Student: The target is a cytosolic protein from Peribacillus, or possibly one domain of it: MGFFSSFLKRFDSQVETGDHNPDDRLKTRYYKADLRKVLHEIESVLKKKGAVIGNVSAEHGELSATIKTPVNAFVVASIVTVRPFETALDFTVSTEMKRITGNYNVLADLIHSLYLEIDGKVPVIK

The starting binder is a 94-residue minibinder: DEEEEELTEEEAAEFYRMIPERYRDDTPEEMREDLDFNREQIEKTRKLLRDVTAKLKESDDIELFFRLKFLKRRLRRKRRWYIWLKKILEEREQ

Computed backbone of the complex, before any changes:
Amino acid sequence: MGFFSSFLKRFDSQVETGDHNPDDRLKTRYYKADLRKVLHEIESVLKKKGAVIGNVSAEHGELSATIKTPVNAFVVASIVTVRPFETALDFTVSTEMKRITGNYNVLADLIHSLYLEIDGKVPVIK
Amino acid sequence: DEEEEELTEEEAAEFYRMIPERYRDDTPEEMREDLDFNREQIEKTRKLLRDVTAKLKESDDIELFFRLKFLKRRLRRKRRWYIWLKKILEEREQ
Repeated sequence: MGFFSSFLKRFDSQVETGDHNPDDRLKTRYYKADLRKVLHEIESVLKKKGAVIGNVSAEHGELSATIKTPVNAFVVASIVTVRPFETALDFTVSTEMKRITGNYNVLADLIHSLYLEIDGKVPVIK
Repeated sequence: DEEEEELTEEEAAEFYRMIPERYRDDTPEEMREDLDFNREQIEKTRKLLRDVTAKLKESDDIELFFRLKFLKRRLRRKRRWYIWLKKILEEREQ
């Protein structure tokens, strides 16, 4: 139990997307593009926001980054090919920072802003 | 197993409605190609999951933890997609 318990204590707040998330900001986005195109655009958007890119892997469909604004947070993007030229994009964002009002809306708004930036560059499928 | 939840009947019904719409203009052959593609992706994801699981026994790397989490979620999504795509294809071929 040490790994999970120790690991969870490092991250007090975590917000993630999903197909059935009741929060519209956090519903999985699907794009009419291949995985590499989506991955490239995510990396570009994060760099423009001042993020430090960590791991980037087309093979794993994964990108990680550390961002300092609006809060100090760890961002992981998961990019999954559903069918040729249909790609699902999900995010998990975690922070160690504690706020009196909590972190949910700040992290959800961060995710939403990332989606909005990507939506402007890659065609969205509804 | 305890980290994955089964779809509710409402969630399953949503996939059952969504898959026919997304494949409305596809031929059965095109649907079979997508079915095969998803089967291959499931196997690839299983191999990656085994690799990450083994590495986590030796390390408490945060990157590996998130990779494990996303691989489990990816596998669940691909299995759900495969199941419903197969069902819809079989219905169309009758």

What does the site look like?

Tutor: It is largely a face of the target's strands, including Val76, Ser78, Val80, Arg83 and Asp90, bordered by loops and by helical stretches carrying Phe3, Phe4, Phe7, Glu59 and His60. All structures and binding outcomes here are predictions, with no measured affinities behind them. The starting binder has no reliable placement on the target. Each step modifies the working design, meaning the best so far.

Student: How does Phe37Asn/Asp60Tyr, in the binder's second helix and a loop, affect recognition of the target?

Tutor: Predicted recognition suffers. Neither version docks convincingly, so contacts offer no explanation, and the effects of the substitutions cannot be separated.

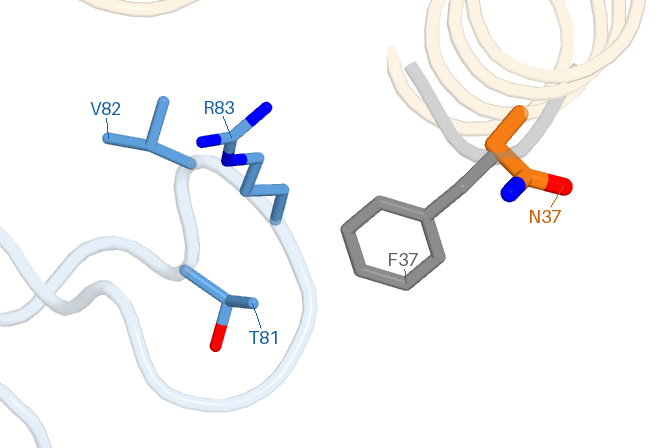
Phe37Asn near target Thr81, Val82 and Arg83, with the old side chain gray, the new one orange and target residues blue. Each close-up shows one of several predicted models, with close polar atoms joined by dashes; a bond that most other predictions lack is treated as absent in the text.

Student: Does Phe70Tyr, in the third helix, impair binding?

Tutor: Yes, predicted binding is impaired. The substitution only adds a hydroxyl to the ring, but with the binder's placement still uncertain, the cause is unclear.

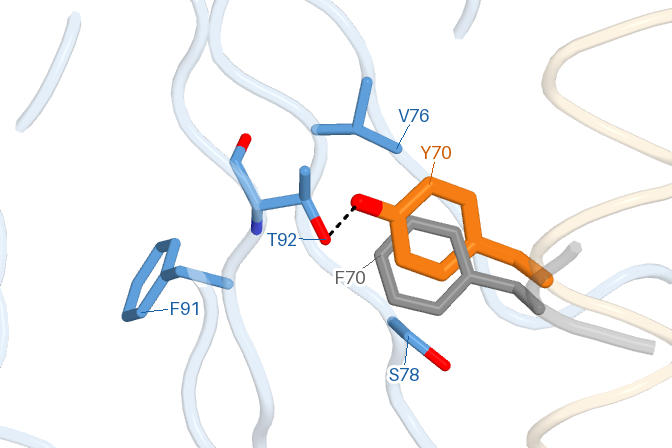
Phe70Tyr near target Val76, Ser78, Phe91 and Thr92.

Student: Does Lys78Asn, further along that helix, bind more tightly or more loosely?

Tutor: Far more tightly, by prediction, and it becomes the working design. The binder now settles into a definite pose, with Asn78 hydrogen bonding to the backbone of target Thr81. A short, neutral amide plausibly fits against this strand better than a long, charged lysine.

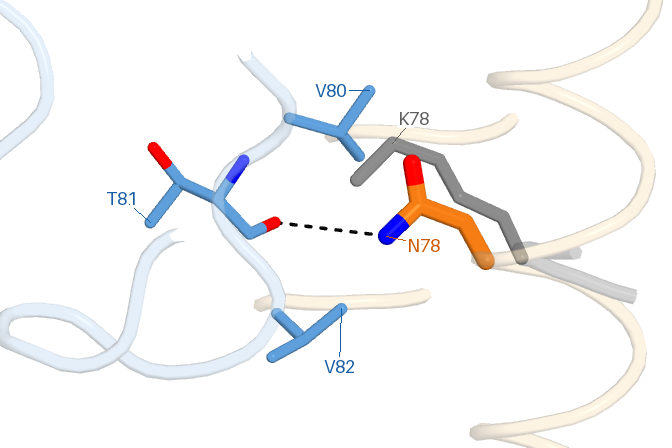
Lys78Asn with target Val80, Thr81 and Val82.

Student: If Arg67Phe/Arg77Tyr were made in the third helix, would binding suffer?

Tutor: Yes, predicted binding suffers badly, and the pose becomes uncertain. In the working design, Arg67 lies against target His60 and forms a salt bridge with Glu62. Arg77 pairs with target Asp19 and Asp90, hydrogen bonds to Tyr30, and packs against Val80, Val82 and Ala88. Neutral rings cannot replace those charge pairs, though this step does not show which loss matters more.

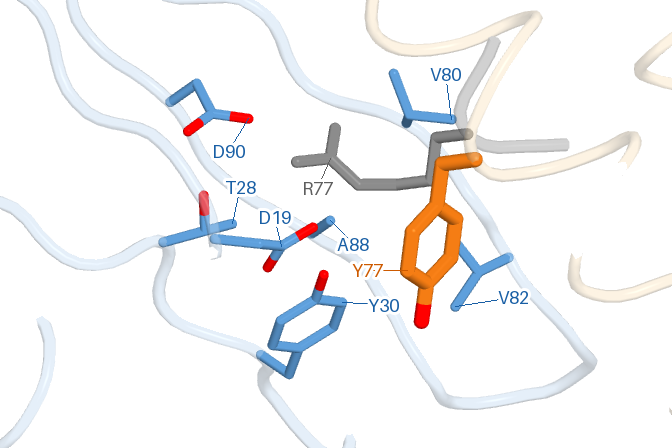
Arg77Tyr with target Asp19, Thr28, Tyr30, Val80, Val82, Ala88 and Asp90.

Student: Suppose Glu63Thr were present, early in the same helix. Would this be a poorer binder?

Tutor: No, it is predicted to be about as good, and Glu63 stays. The glutamate hydrogen bonds to target Ser64 but sits near the like charge of target Glu62, while threonine makes no lasting contact. Losing a bond and relieving a repulsion may roughly cancel.

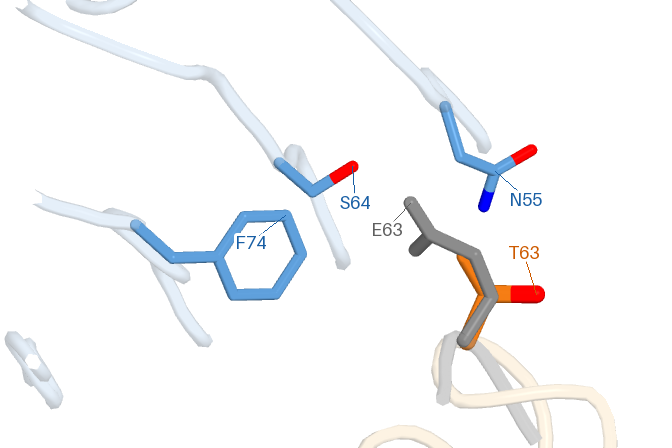
Glu63Thr with target Asn55, Ser64 and Phe74.

Student: Would Trp81Tyr, late in the third helix, strengthen the grip?

Tutor: No, it weakens the predicted grip. Tryptophan covers target Tyr30, Val82 and Arg83, whereas tyrosine only grazes Arg83. The first helix also rearranges its contacts: binder Met18 replaces Glu11 and Glu14 against target His20, Tyr23 gains target Glu86, and Arg22 loses its backbone bond to target Arg83. The larger ring seems to fill this patch better.

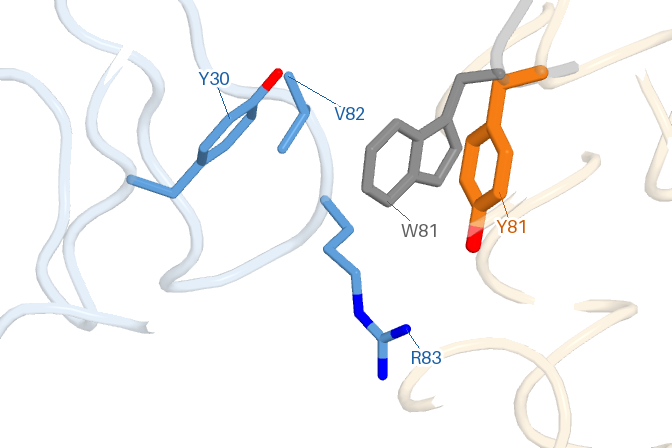
Trp81Tyr with target Tyr30, Val82 and Arg83.

Student: What does Glu11Asp, in the first helix, do to recognition?

Tutor: Predicted recognition declines. Glutamate rests against target His20, and the shorter aspartate hydrogen bonds to it instead. The charge is unchanged, so perhaps the longer chain's packing is worth more than the new bond.

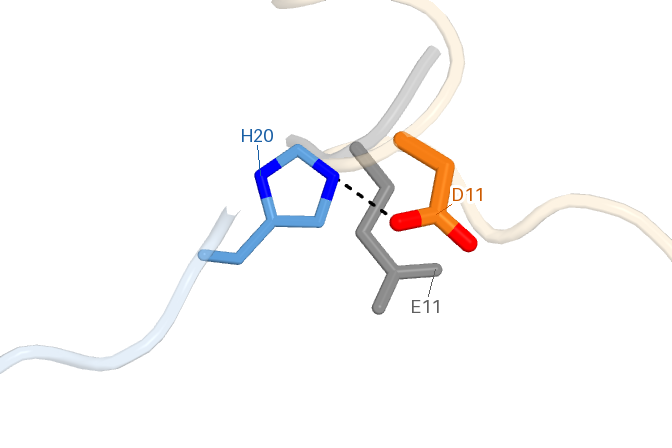
Glu11Asp with target His20.

Student: Does Glu11Lys impair binding?

Tutor: Yes, in the prediction it does. Lysine makes no persistent target contact. Binder Glu14 also leaves target His20, and binder Leu48 and Arg74 lose touch with target Glu59. Both replacements at position 11 give up the packing on His20, which suggests that it helps seat the binder.

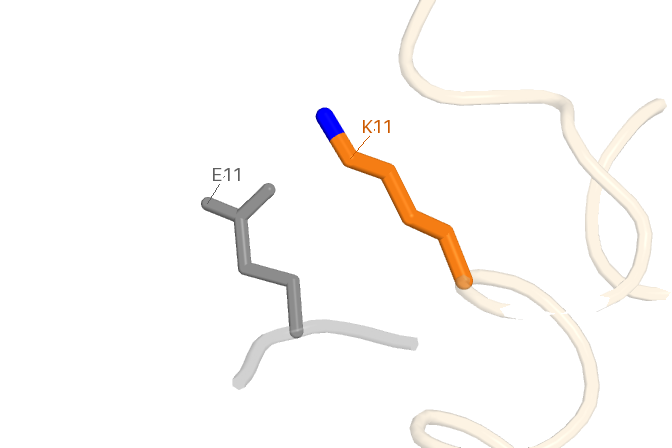
Glu11Lys, with the old binder laid onto the new pose and no target residue near enough to draw.

Student: Is Arg74Gln, in the middle of the third helix, tighter or looser?

Tutor: Much looser, as modelled. Arginine hydrogen bonds to the backbone of target Glu59 and packs against Val80. Glutamine keeps the Val80 contact and bonds to the backbone of target His60, Gly61 and Ile79 instead. The contacts alone do not explain so large a drop, although arginine's reach and charge may suit this acidic neighbourhood.

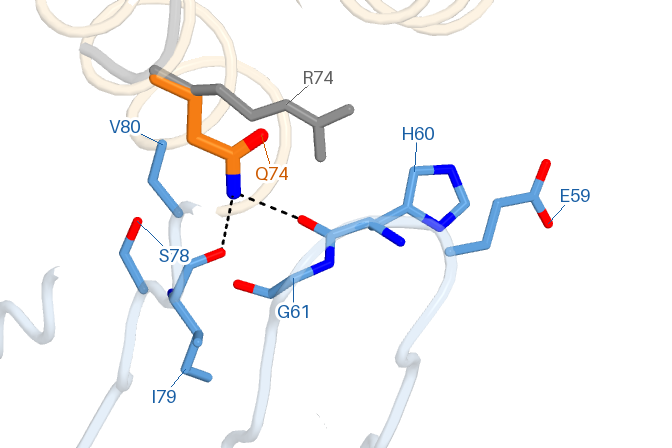
Arg74Gln with target Glu59, His60, Gly61, Ser78, Ile79 and Val80.

Student: Would binding suffer with Lys69Tyr, also in the third helix?

Tutor: No, predicted binding improves, and the working design takes on Tyr69. Lysine forms a salt bridge with target Glu16. Tyrosine holds the same partner through a hydrogen bond and adds packing against target Phe4. Serving both a polar and an aromatic neighbour apparently outweighs losing the salt bridge and binder Arg73's packing on target Asp90.

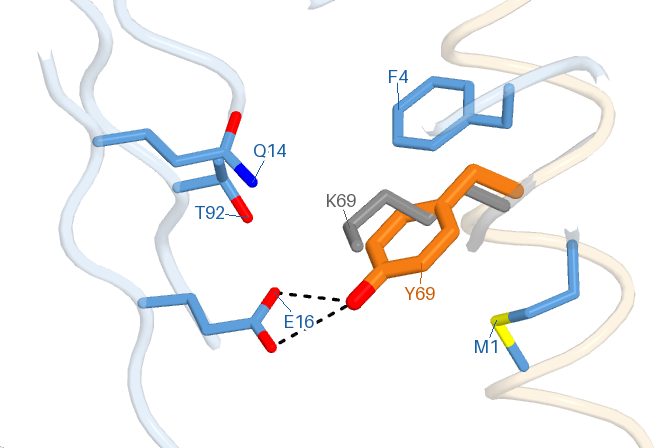
Lys69Tyr with target Met1, Phe4, Gln14, Glu16 and Thr92.

Student: Would Phe70Pro, next door, make a poorer binder?

Tutor: Yes, a far poorer one by prediction, with no dependable pose. Phenylalanine sits on target Val76, Ser78 and Thr92. Proline offers little to cover that surface and lacks the backbone NH that a helix needs, so it probably distorts the helix too.

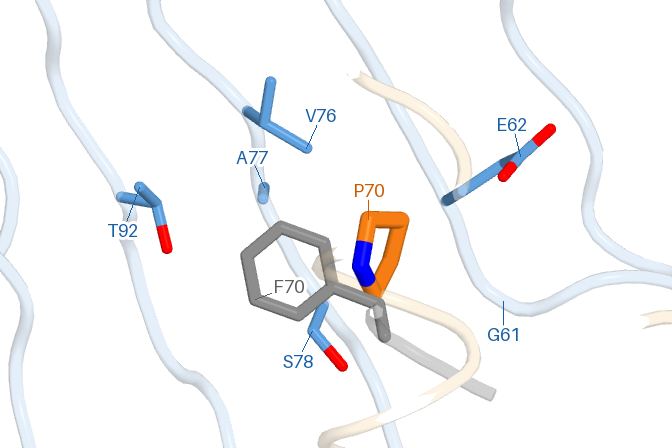
Phe70Pro with target Gly61, Glu62, Val76, Ala77, Ser78 and Thr92.

Student: Would Arg22Ala, in the first helix, strengthen the grip?

Tutor: No, the computed grip weakens. The backbone hydrogen bond to target Arg83 survives, but the salt bridge to Glu86 and the packing on Tyr30 and Ile125 disappear. Binder Phe37, Ile62 and Arg77 also lose some packing, so the long side chain may steady the wider interface.

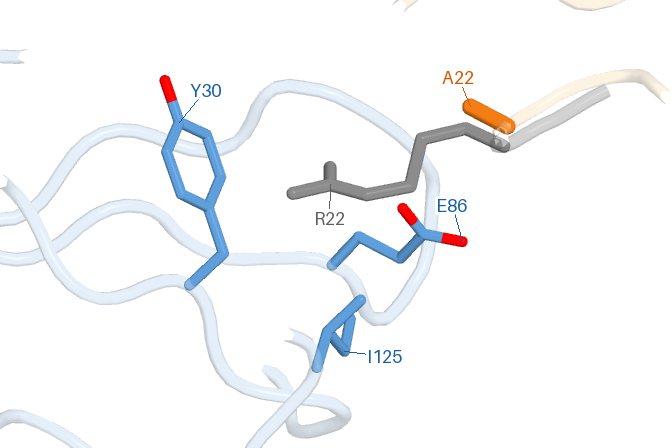
Arg22Ala with target Tyr30, Glu86 and Ile125.

Student: How does Phe65Leu/Phe70Leu, in the third helix, affect recognition?

Tutor: Predicted recognition improves, and both leucines enter the working design. Leu65 keeps target Phe3 and Phe7 but releases Phe4. Leu70 keeps target Val76 and Ser78 and trades Thr92 for Glu62. Binder Tyr69 gains a hydrogen bond to target Thr92, while binder Glu63 loses its bond to Ser64. Smaller hydrophobic side chains may let the helix settle more comfortably, but neither substitution can be credited alone.

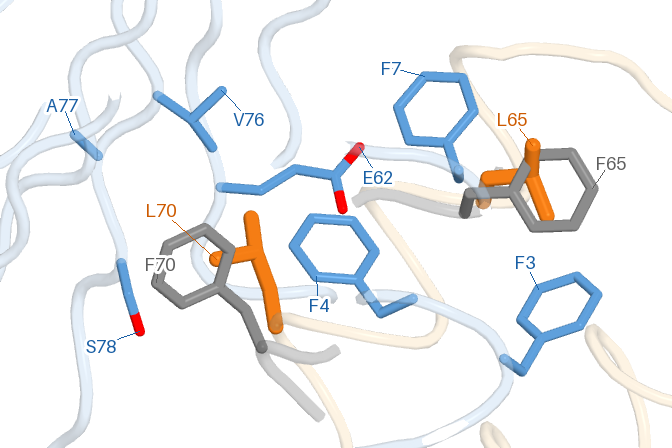
Phe65Leu/Phe70Leu with target Phe3, Phe4, Phe7, Glu62, Val76, Ala77 and Ser78.

Student: Does Glu63Leu impair binding?

Tutor: No, predicted binding is essentially unchanged, and Glu63 remains. The glutamate now only brushes target Asn55, Ser64 and Phe74, and leucine just brushes Asn55 and Phe74. Binder Arg73 regains packing on target Asp90 as Tyr69 loses its bond to Thr92. Together with the threonine result, this suggests a tolerant, peripheral position.

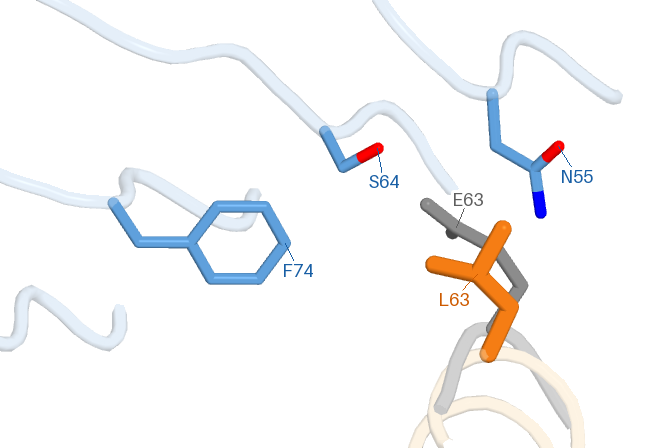
Glu63Leu with target Asn55, Ser64 and Phe74.

Student: Does Leu48Val/Arg67Met, spanning the second and third helices, bind more tightly or more loosely?

Tutor: Far more loosely in the prediction, and the pose is no longer reliable. Leu48 packs against target Glu59 and His60, beside Arg67's salt bridge to Glu62. Valine shortens the reach and methionine removes the charge, and either could contribute.

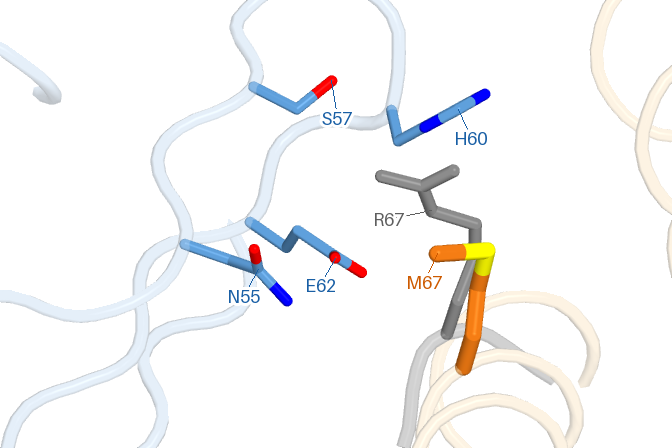
Arg67Met with target Asn55, Ser57, His60 and Glu62.

Student: If Asp26Phe were made in the loop after the first helix, would binding suffer?

Tutor: Yes, predicted binding drops sharply, with no clear docking position. Aspartate forms a salt bridge with target Arg83. Phenylalanine cannot supply that charge, and its bulk may also disturb the loop.

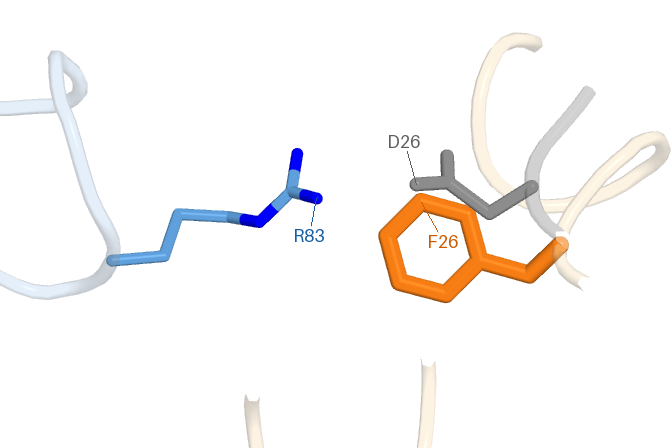
Asp26Phe with target Arg83.

Student: Would Ile62Gly, near the start of the third helix, make a poorer binder?

Tutor: No, it is expected to bind about as well, and Ile62 is retained. Isoleucine packs against target Phe7, while glycine only skims Phe3, Phe4 and Phe7. Binder Leu65 picks up target Phe4, which may compensate, though binder Phe66 loses target Phe74 and Tyr69 loses its bond to Thr92.

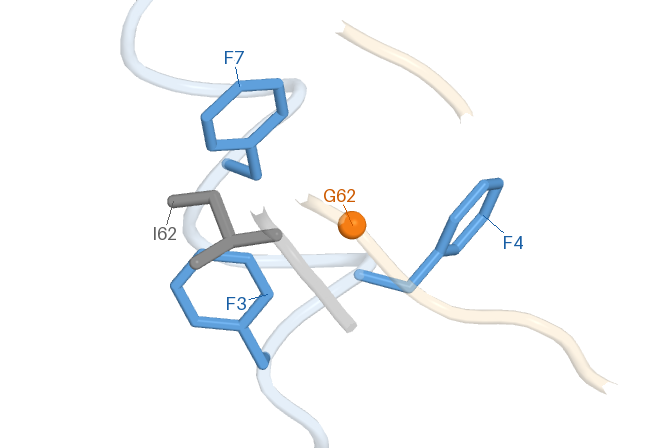
Ile62Gly with target Phe3, Phe4 and Phe7.

Student: Would Arg67His strengthen the grip?

Tutor: No, it greatly weakens the predicted grip and leaves the pose unresolved. Histidine is shorter and mostly neutral, a poor substitute for arginine against target His60 and Glu62. Changing position 67 is therefore enough by itself, and the lost salt bridge could also account for both paired substitutions that remove this arginine.

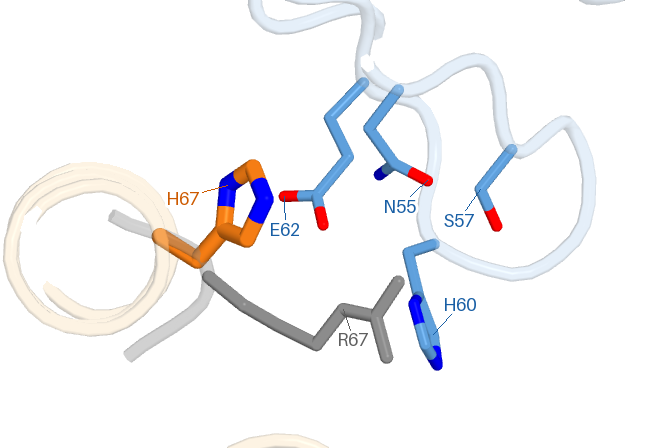
Arg67His with target Asn55, Ser57, His60 and Glu62.

Student: What does Leu56Ile, in the second helix, do to recognition?

Tutor: Predicted recognition looks much the same, so Leu56 stays. Neither side chain is in regular contact with the target, and binder Arg73's added packing on target Asp90 brings no evident benefit.

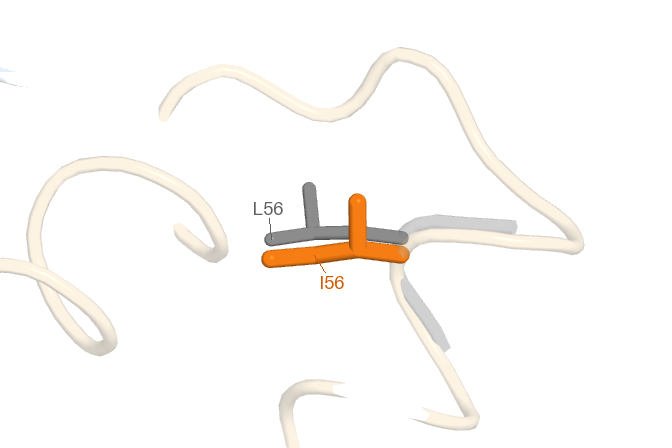
Leu56Ile, with no target residue near enough to draw.

Student: Which design comes out best overall?

Tutor: The one carrying Phe65Leu/Lys69Tyr/Phe70Leu/Lys78Asn. It is predicted to bind far better than the start, with a confidently modelled interface.

Its sequence is: DEEEEELTEEEAAEFYRMIPERYRDDTPEEMREDLDFNREQIEKTRKLLRDVTAKLKESDDIELLFRLYLLKRRLRRNRRWYIWLKKILEEREQ

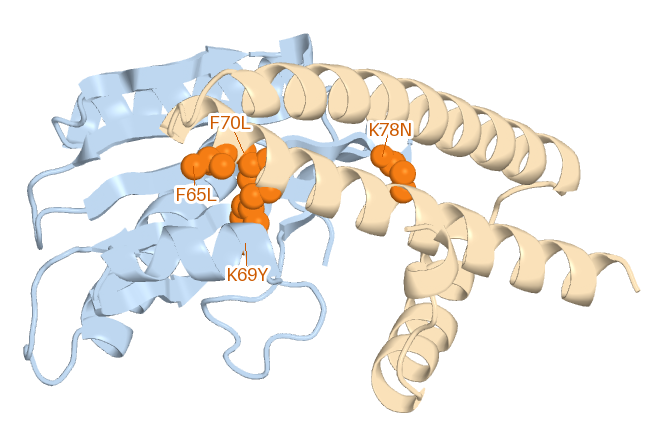
The whole final complex, with the target pale blue, the binder pale orange and side chains that differ from the start as orange spheres.

Student: So what does this target want from a binder?

Tutor: The predictions favor a helix laid across its strands, with long, positive side chains facing the acidic regions. Binder Arg67 meets target Glu62, and Arg74 reaches the backbone of target Glu59. Arg73 pairs with target Glu16 and Asp90, and Arg77 with Asp19 and Asp90, although neither is varied alone.

On that helix, they favor a small amide at 78 for the backbone of target Thr81, tryptophan at 81 over target Tyr30, Val82 and Arg83, and tyrosine at 69 between target Phe4 and Glu16. Leucines at 65 and 70, favored as a pair, cover target Phe3 and Phe7 and the area around Val76. Elsewhere, they favor binder Glu11 against target His20, Arg22 against Glu86, and Asp26 against Arg83.

Binder positions 56, 62 and 63 tolerate the substitutions tried, without gain. The predictions argue against replacing Arg22, Asp26, Arg67 or Arg74 with neutral residues, shrinking Trp81, shortening Glu11 or reversing its charge, and putting proline in the main binding helix.